User: The target is Protein SprT-like from Streptococcus equi subsp. zooepidemicus.

Target sequence: MTLTDYVREVSLADFGKPFKHQASWNRRLRTTGGRFFPKDGHLDFNPKILEEHGETVFRQIVRHELCHYHLYFEGLGFRHKDQAFKELLAQVDGLRYAPRLQSHQANYLYICQDCGQAYDRKRPINLAVFACGRCHGRLIKKNQS

Starting binder: DIDEFLKGWDFDEKFEFFAAYARRQGKRADEEDLDPEMARYLRRLRRTDPEMYFQLIQSLSAQGLIDW

A model of the two together, with the target as the first chain:
């Protein structure tokens, strides 16, 4: 069963409505559980949710994204703060908040010594060129790579 | 300038930047509660890369870090 087929089944079983678009796994997601893309109706999901929390919790994340999806295409309030979203999420037993995942270790972690802003990069910051993007203070690398 | 600093950062890197910023505020904030430079960056991002903007706001709200 493909991920798109799974989402279609959840949509029919839990919402009584067809899912008409596509879903994909996104292994690059580190903290985010799932995302809704209004432009093309796409959903993507973090496989770590399924791996770390199991199918029951993953289904609740799929329900969360399907709430955005169905409300958006029906022209209703689809933001988390909208009453229609809150009601639909509760009806289908979706999760409001993404569950915690095992902390990733940042490849390059920097902290501004003046304002405390953290910078979690996949590539090093050129500290000869850049200071803190918020306050122009000095950045200090906090991890060995 | 924050725009130049974050130029070329991917979704995950931008997300972690704003998540760290929001956690230091110590409570949930919507876009208009951000400092002027951060709010200006997000307004510009909404115009220049609306998909990135929407994904960031959606994901920050799913973490309880912003009210959306």
């Amino acid at each position: 069963m493909t991920l798109t087929d799974y989402v279609r089944e959840v949509s029919l079983a839990d919402f009584g409505k067809p899912f008409k678009h596509q879903a994909s796994w996104n292994r690059r997601l580190r903290t985010t559980g799932g995302r809704f893309f209004p432009k093309d109706g796409h959903l993507d999901f973090n496989p770590k949710i399924l791996e770390e929390h199991g199918e029951t919790v993953f289904r609740q994340i799929v329900r969360h994204e399907l709430c955005h999806y169905h409300l958006y295409f029906e022209g209703l309030g689809f933001r988390h703060k909208d009453q229609a979203f809150k009601e639909l999420l509760a009806q289908v037993d979706g999760l409001r908040y993404a569950p915690r995942l095992q902390s990733h270790q940042a490849n390059y972690l920097y902290i501004c010594q003046d304002c405390g802003q953290a910078y979690d990069r996949k590539r090093p910051i050129n500290l000869a060129v850049f200071a803190c993007g918020r306050c122009h203070g000095r950045l200090i690398k906090k991890n060995q790579s | 300038d924050i725009d130049e600093f974050l130029k070329g950062w991917d979704f995950d890197e931008k997300f972690e930047f704003f998540a760290a910023y929001a956690r230091r505020q110590g409570k949930r904030a919507d876009e208009e509660d951000l400092d002027p430079e951060m709010a200006r960056y997000l307004r510009r991002l909404r115009r220049t890369d609306p998909e990135m903007y929407f994904q960031l706001i959606q994901s920050l709200s799913a973490q309880g870090l912003i009210d959306w």

Expert: All structures and binding outcomes here are computed predictions, and none is an experimental measurement.

User: Do the binder edits F15→A and W68→F undermine what the starting design does well?

Expert: Yes, predicted binding is far worse. A15 gives up the target's T31. F68 keeps backbone bonding to target H80 but loses tryptophan's contacts with H68, F78, R79 and K81. Either smaller side chain may leave too little buried surface. Both edits are dropped.

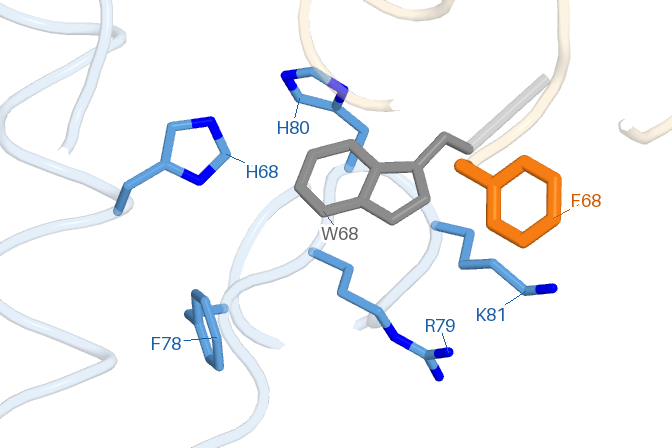
W68→F beside target H68, F78, R79, H80 and K81, with the old side chain gray, the new orange and the target blue. Here and below, any dashes link polar atoms that lie close in one sampled model; the text counts only contacts that most of the models share.

User: Evaluate I2→L with Q55→N: better, worse or equivalent?

Expert: A better predicted binder, and the new running best. L2 rests against target G133, as isoleucine does. The shorter N55, in helix 4, retains target R35 and the hydrogen bond to F36's backbone, though F37 contact lapses in this model. These contacts don't explain the gain.

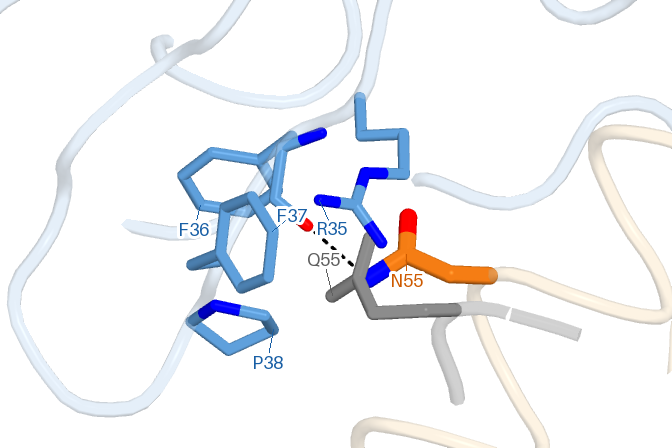
Q55→N near target R35, F36 and F37.

User: Is the design adding E51→D and Q58→S going to bind worse?

Expert: No, it is predicted to bind better, and becomes the running best. D51 keeps target F37 and the bond to K39's backbone, trading P38 for closer contact with K39, whose positive charge may suit it. S58 surrenders glutamine's hydrogen bonds to target H80, so the improvement has no clear cause.

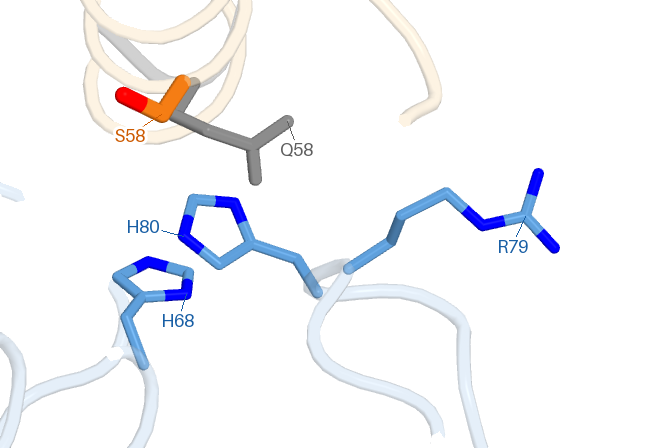
Q58→S near target H68, R79 and H80.

User: Judge E4→R with A62→E: does binding drop?

Expert: No, it holds steady in the prediction. R4 reaches target F130. E62 keeps the backbone pairing with target A98 and adds a hydrogen bond to H64, but nearby E65 shares its charge, perhaps cancelling the benefit. Neither edit is kept.

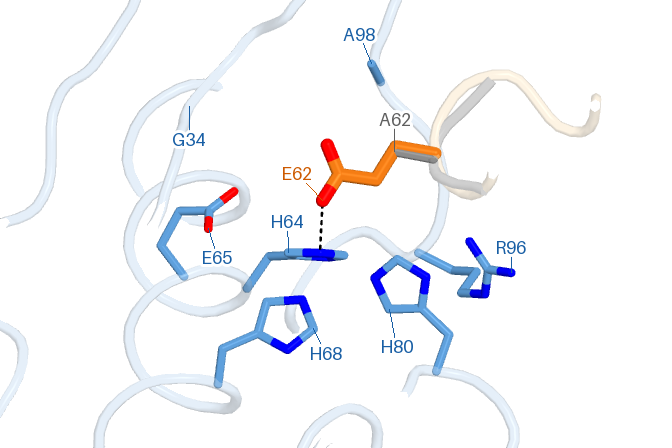
A62→E among target H64, E65, H80 and A98.

User: Does E4→R with E13→D undermine the running best?

Expert: No, it is predicted to keep pace, without replacing it. This time R4 finds no lasting contact. D13, though shorter, preserves the salt bridge to target R121 and the hydrogen bond to K122's backbone.

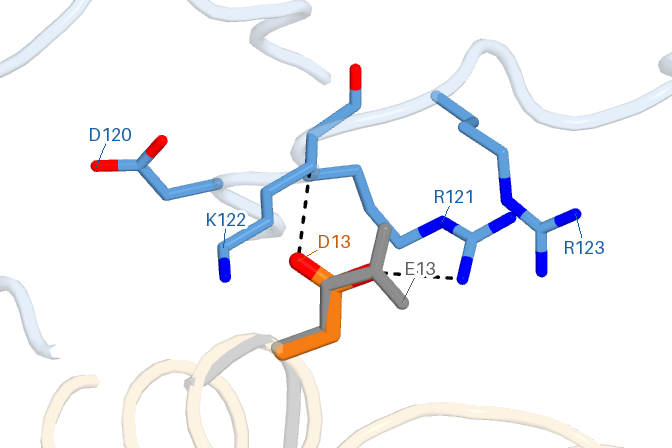
E13→D beside target R121 and K122.

User: How do you rate L56→I with A62→E?

Expert: Equivalent in the model, so neither is adopted. Position 56 has no consistent target contact with either side chain. E62 again bonds to target H64 close to E65, while the binder loses some contact with target T31 and T32.

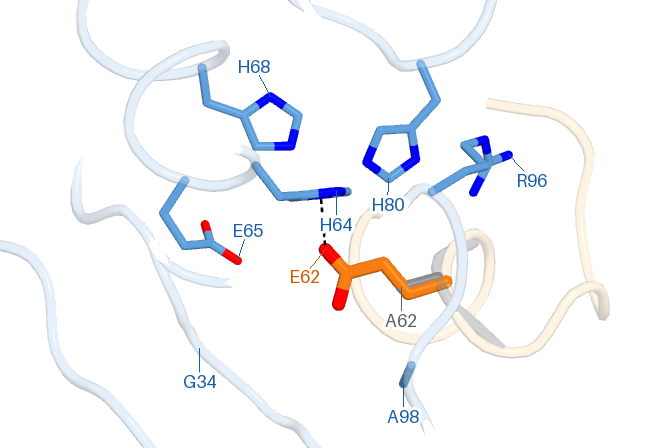
A62→E near target H64, E65 and A98.

User: Will E13→D with E37→D bind worse?

Expert: No, about equally, by prediction. D13 maintains its salt bridge with target R121. Position 37 goes from no regular contact to merely grazing target R134, apparently too little to matter. The running best stands.

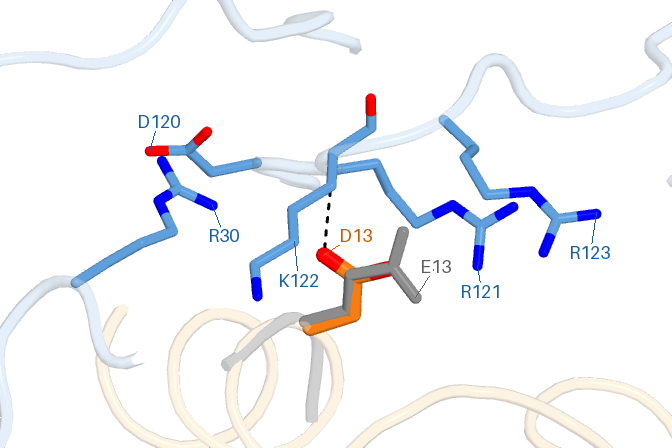
E13→D with target R121 and K122.

User: Does binding drop with E13→D and E32→D?

Expert: No, modelled binding holds steady, and both are set aside. Loop position 32 stays clear of the target with either acid. D13 again engages target R121 and K122, suggesting that either length of acid serves here.

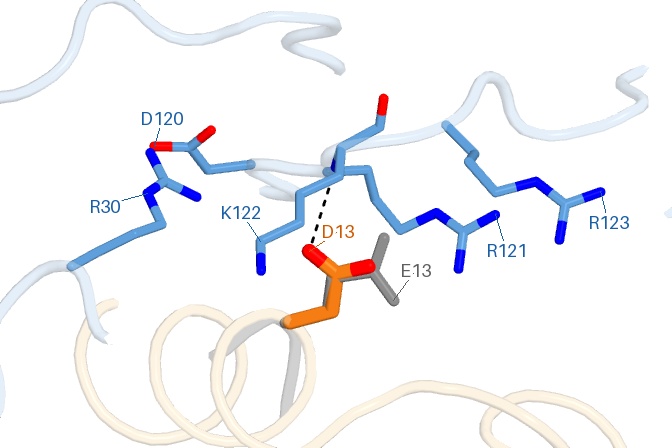
E13→D next to target R121 and K122.

User: Do L2→M and D67→N undermine the running best?

Expert: No, the design is expected to keep pace, but isn't retained. M2 shifts from target G133 to R134, and N67 loses aspartate's faint touch on target K81. Both positions look peripheral.

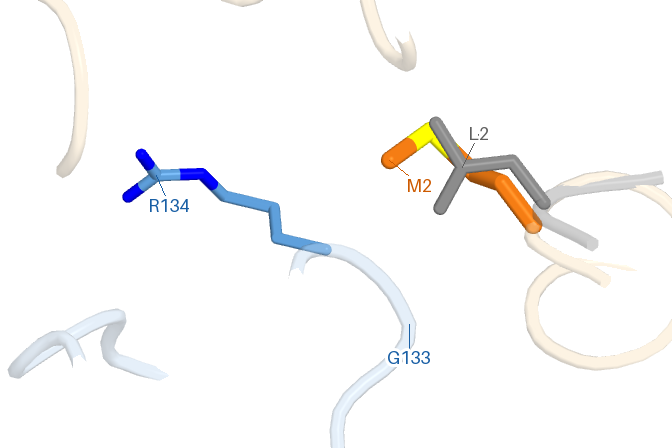
L2→M near target G133 and R134.

User: Evaluate E13→D with F17→Y.

Expert: Predicted to be equivalent, so nothing carries forward. D13 adds a salt bridge to target R30. Y17, in helix 2, lets go of target R134 but still lies against Q117 and Y119, with its backbone bonded to Q117.

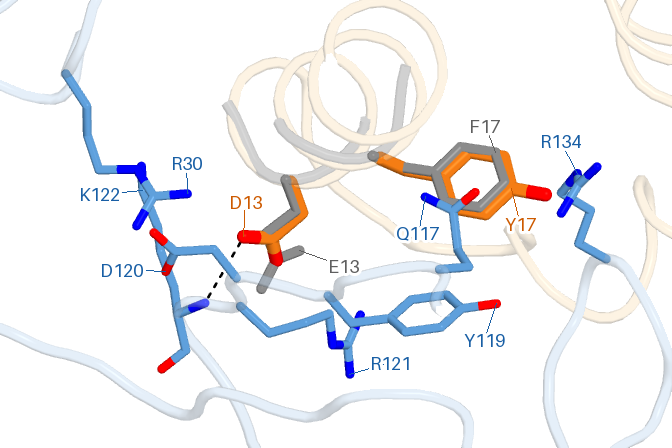
E13→D and F17→Y with target R30, Q117, Y119, R121 and R134.

User: Is F54→W with A62→W going to bind worse?

Expert: Yes, far worse in the prediction, and both are discarded. W54 keeps phenylalanine's neighbours, target F36, P38, H68 and F78. W62 reaches well beyond alanine, to target I61, H64, Y97 and others. But binder S59, S61 and Q63 lose interactions, so the added bulk may unseat helix 4.

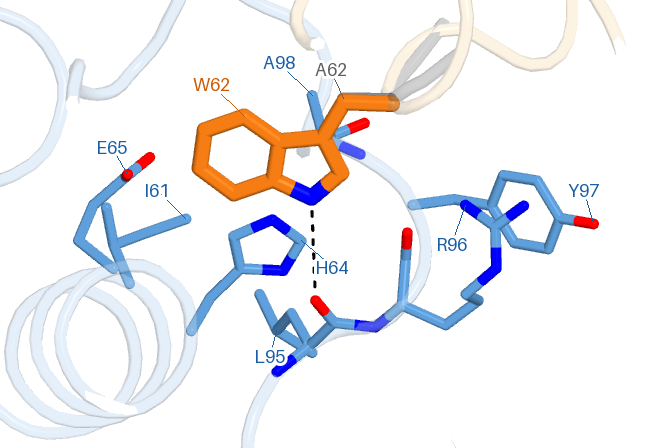
A62→W among target I61, H64, Y97 and A98.

User: Judge F15→Y with F17→W: does binding fall?

Expert: Yes, predicted binding drops, so neither stays. Y15 only skims target T31, where phenylalanine sits snugly. W17 keeps target Q117 and Y119, but both it and binder M38 lose R134. Either larger side chain could be disturbing the fit.

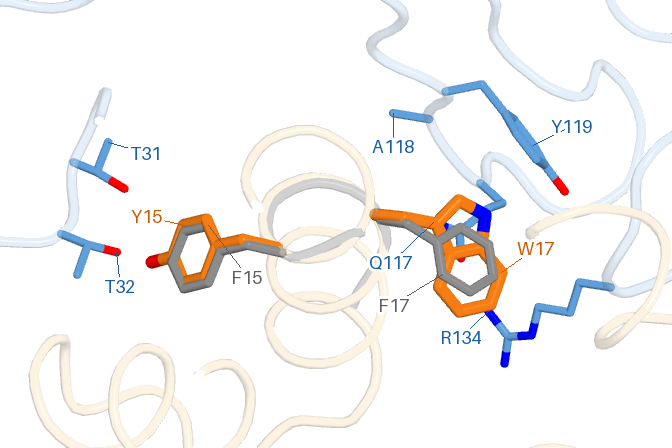
F17→W and F15→Y near target T31, Q117, Y119 and R134.

User: Does F17→Y with R28→Q undermine the running best?

Expert: No, it keeps pace in the model, and the running best remains. Q28 sheds only a marginal contact with target Y97. Y17 again holds target Q117 and Y119 without R134, so that particular contact seems dispensable.

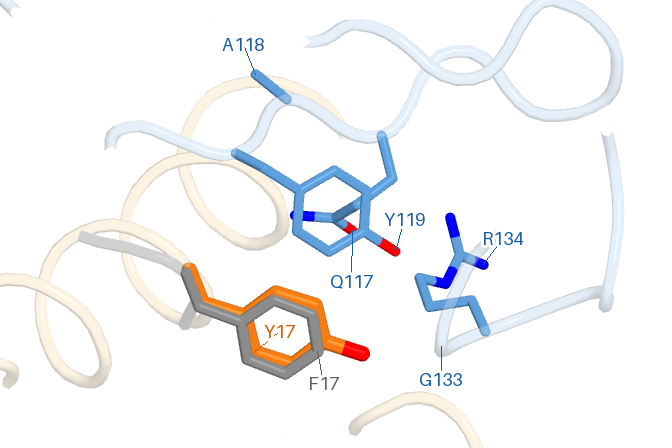
F17→Y beside target Q117, Y119 and R134.

User: Evaluate F11→I with F17→M.

Expert: A worse predicted binder, which is dropped. F11's ring spans target L29, T32 and R35, whereas I11 just brushes R35. Binder E16 and S59 also lose contacts at target T31 and T32. M17 retains target Q117 and Y119, making position 11 the likelier cause, though this is unproven.

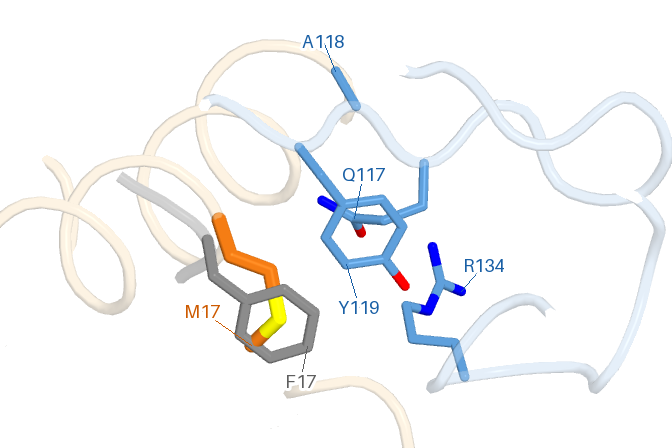
F17→M near target Q117, Y119 and R134.

User: Will F11→I with F17→L bind worse?

Expert: Yes, far worse by prediction, so it is dropped too. I11 suffers the same losses. L17 still meets target Q117 and Y119 but, unlike methionine, loses the backbone bond to Q117. Only position 17 differs from the previous design, suggesting that branched leucine fits less well than flexible methionine.

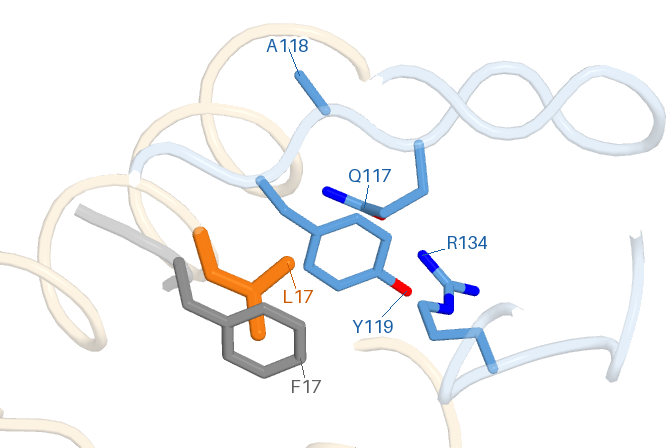
F17→L near target Q117, Y119 and R134.

User: Does binding drop with D1→L and F54→Y?

Expert: Yes, it drops in the model, and neither is kept. L1 makes firmer contact with target H136. Y54 replaces nonpolar contact with target H68 by a hydrogen bond, while binder W68 loses target H68 and R79. The hydroxyl may disrupt this aromatic cluster.

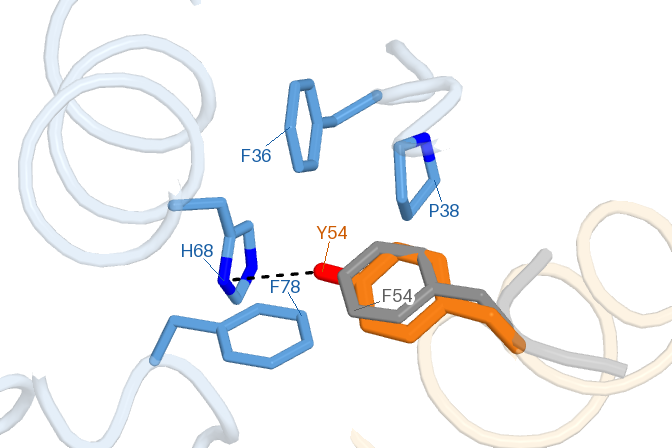
F54→Y among target F36, P38, H68 and F78.

User: Do F11→M and R24→M undermine the running best?

Expert: Yes, they weaken predicted binding and are rejected. M11 loses target L29 and scarcely reaches T32 and R35. M24 stays against target G116 and removes a positive charge near R134, but cannot make arginine's hydrogen bond to C115's backbone. Either loss could be responsible.

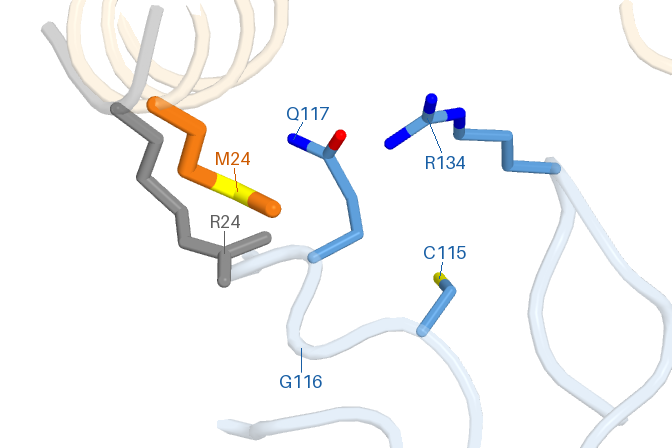
R24→M beside target C115, G116 and R134.

User: Evaluate L2→I with F5→L.

Expert: Equivalent as predicted, leaving the running best in place. I2 loosens from target G133. L5, in helix 1, gives up target G133 and L139 but keeps Y119 and F130, so a smaller hydrophobic side chain appears sufficient.

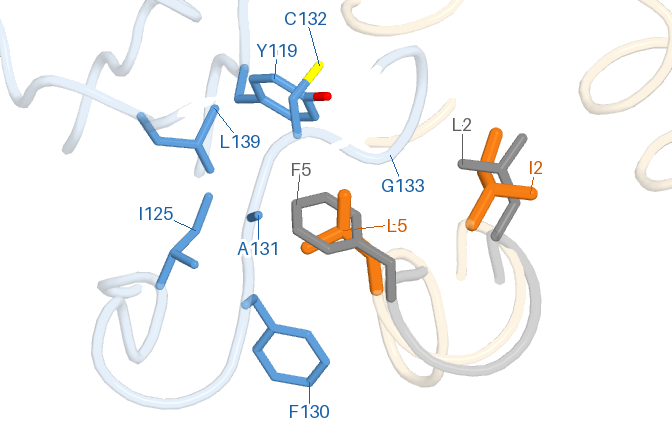
F5→L and L2→I near target Y119, F130, G133 and L139.

User: Is F5→Q with D51→W going to bind worse?

Expert: Yes, far worse in the model, and both are dropped. Polar Q5 loses the target's hydrophobic F130 and L139. Bulky W51 still touches target K39 but forfeits F37 and the bond to K39's backbone. Both plausibly contribute.

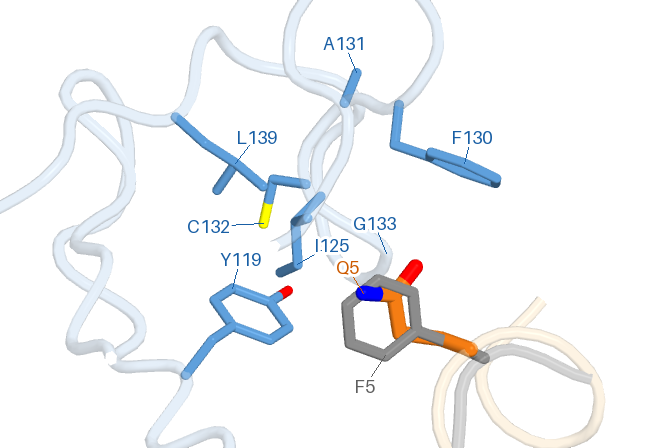
F5→Q among target Y119, F130, G133 and L139.

User: Which design is best overall, and what does this target want?

Expert: The best carries I2→L, E51→D, Q55→N and Q58→S. It is predicted to bind better than the start, with a confidently modelled interface.

Final binder: DLDEFLKGWDFDEKFEFFAAYARRQGKRADEEDLDPEMARYLRRLRRTDPDMYFNLISSLSAQGLIDW

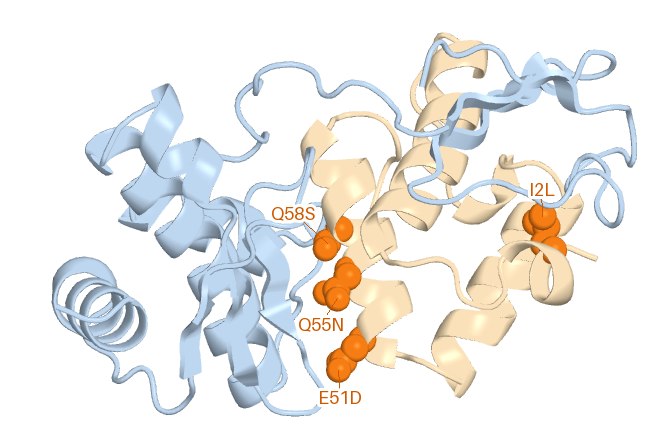
The final complex, with the target pale blue, the binder pale orange and changed side chains as orange spheres.

Edits come in pairs, so most single-position preferences are inferences. The predictions favor aromatic binder residues across the interface: F11 against target L29, T32 and R35, F15 on T31, phenylalanine or tyrosine at 17 against Q117 and Y119, F54 among F36, P38, H68 and F78, and W68 beside H80. Position 5 suits phenylalanine or leucine against target Y119 and F130.

They also favor acids at binder 10, 12 and 13 facing target R121 and K122, R24 bonding to target C115's backbone, and compact polar residues at 51, 55 and 58 along helix 4. Position 62 accepts alanine or glutamate.

They argue against losing the rings at 11 or 15, shrinking W68, leucine at 17, glutamine at 5, tyrosine at 15 or 54, and tryptophan at 17, 51, 54 or 62, even where it adds contacts.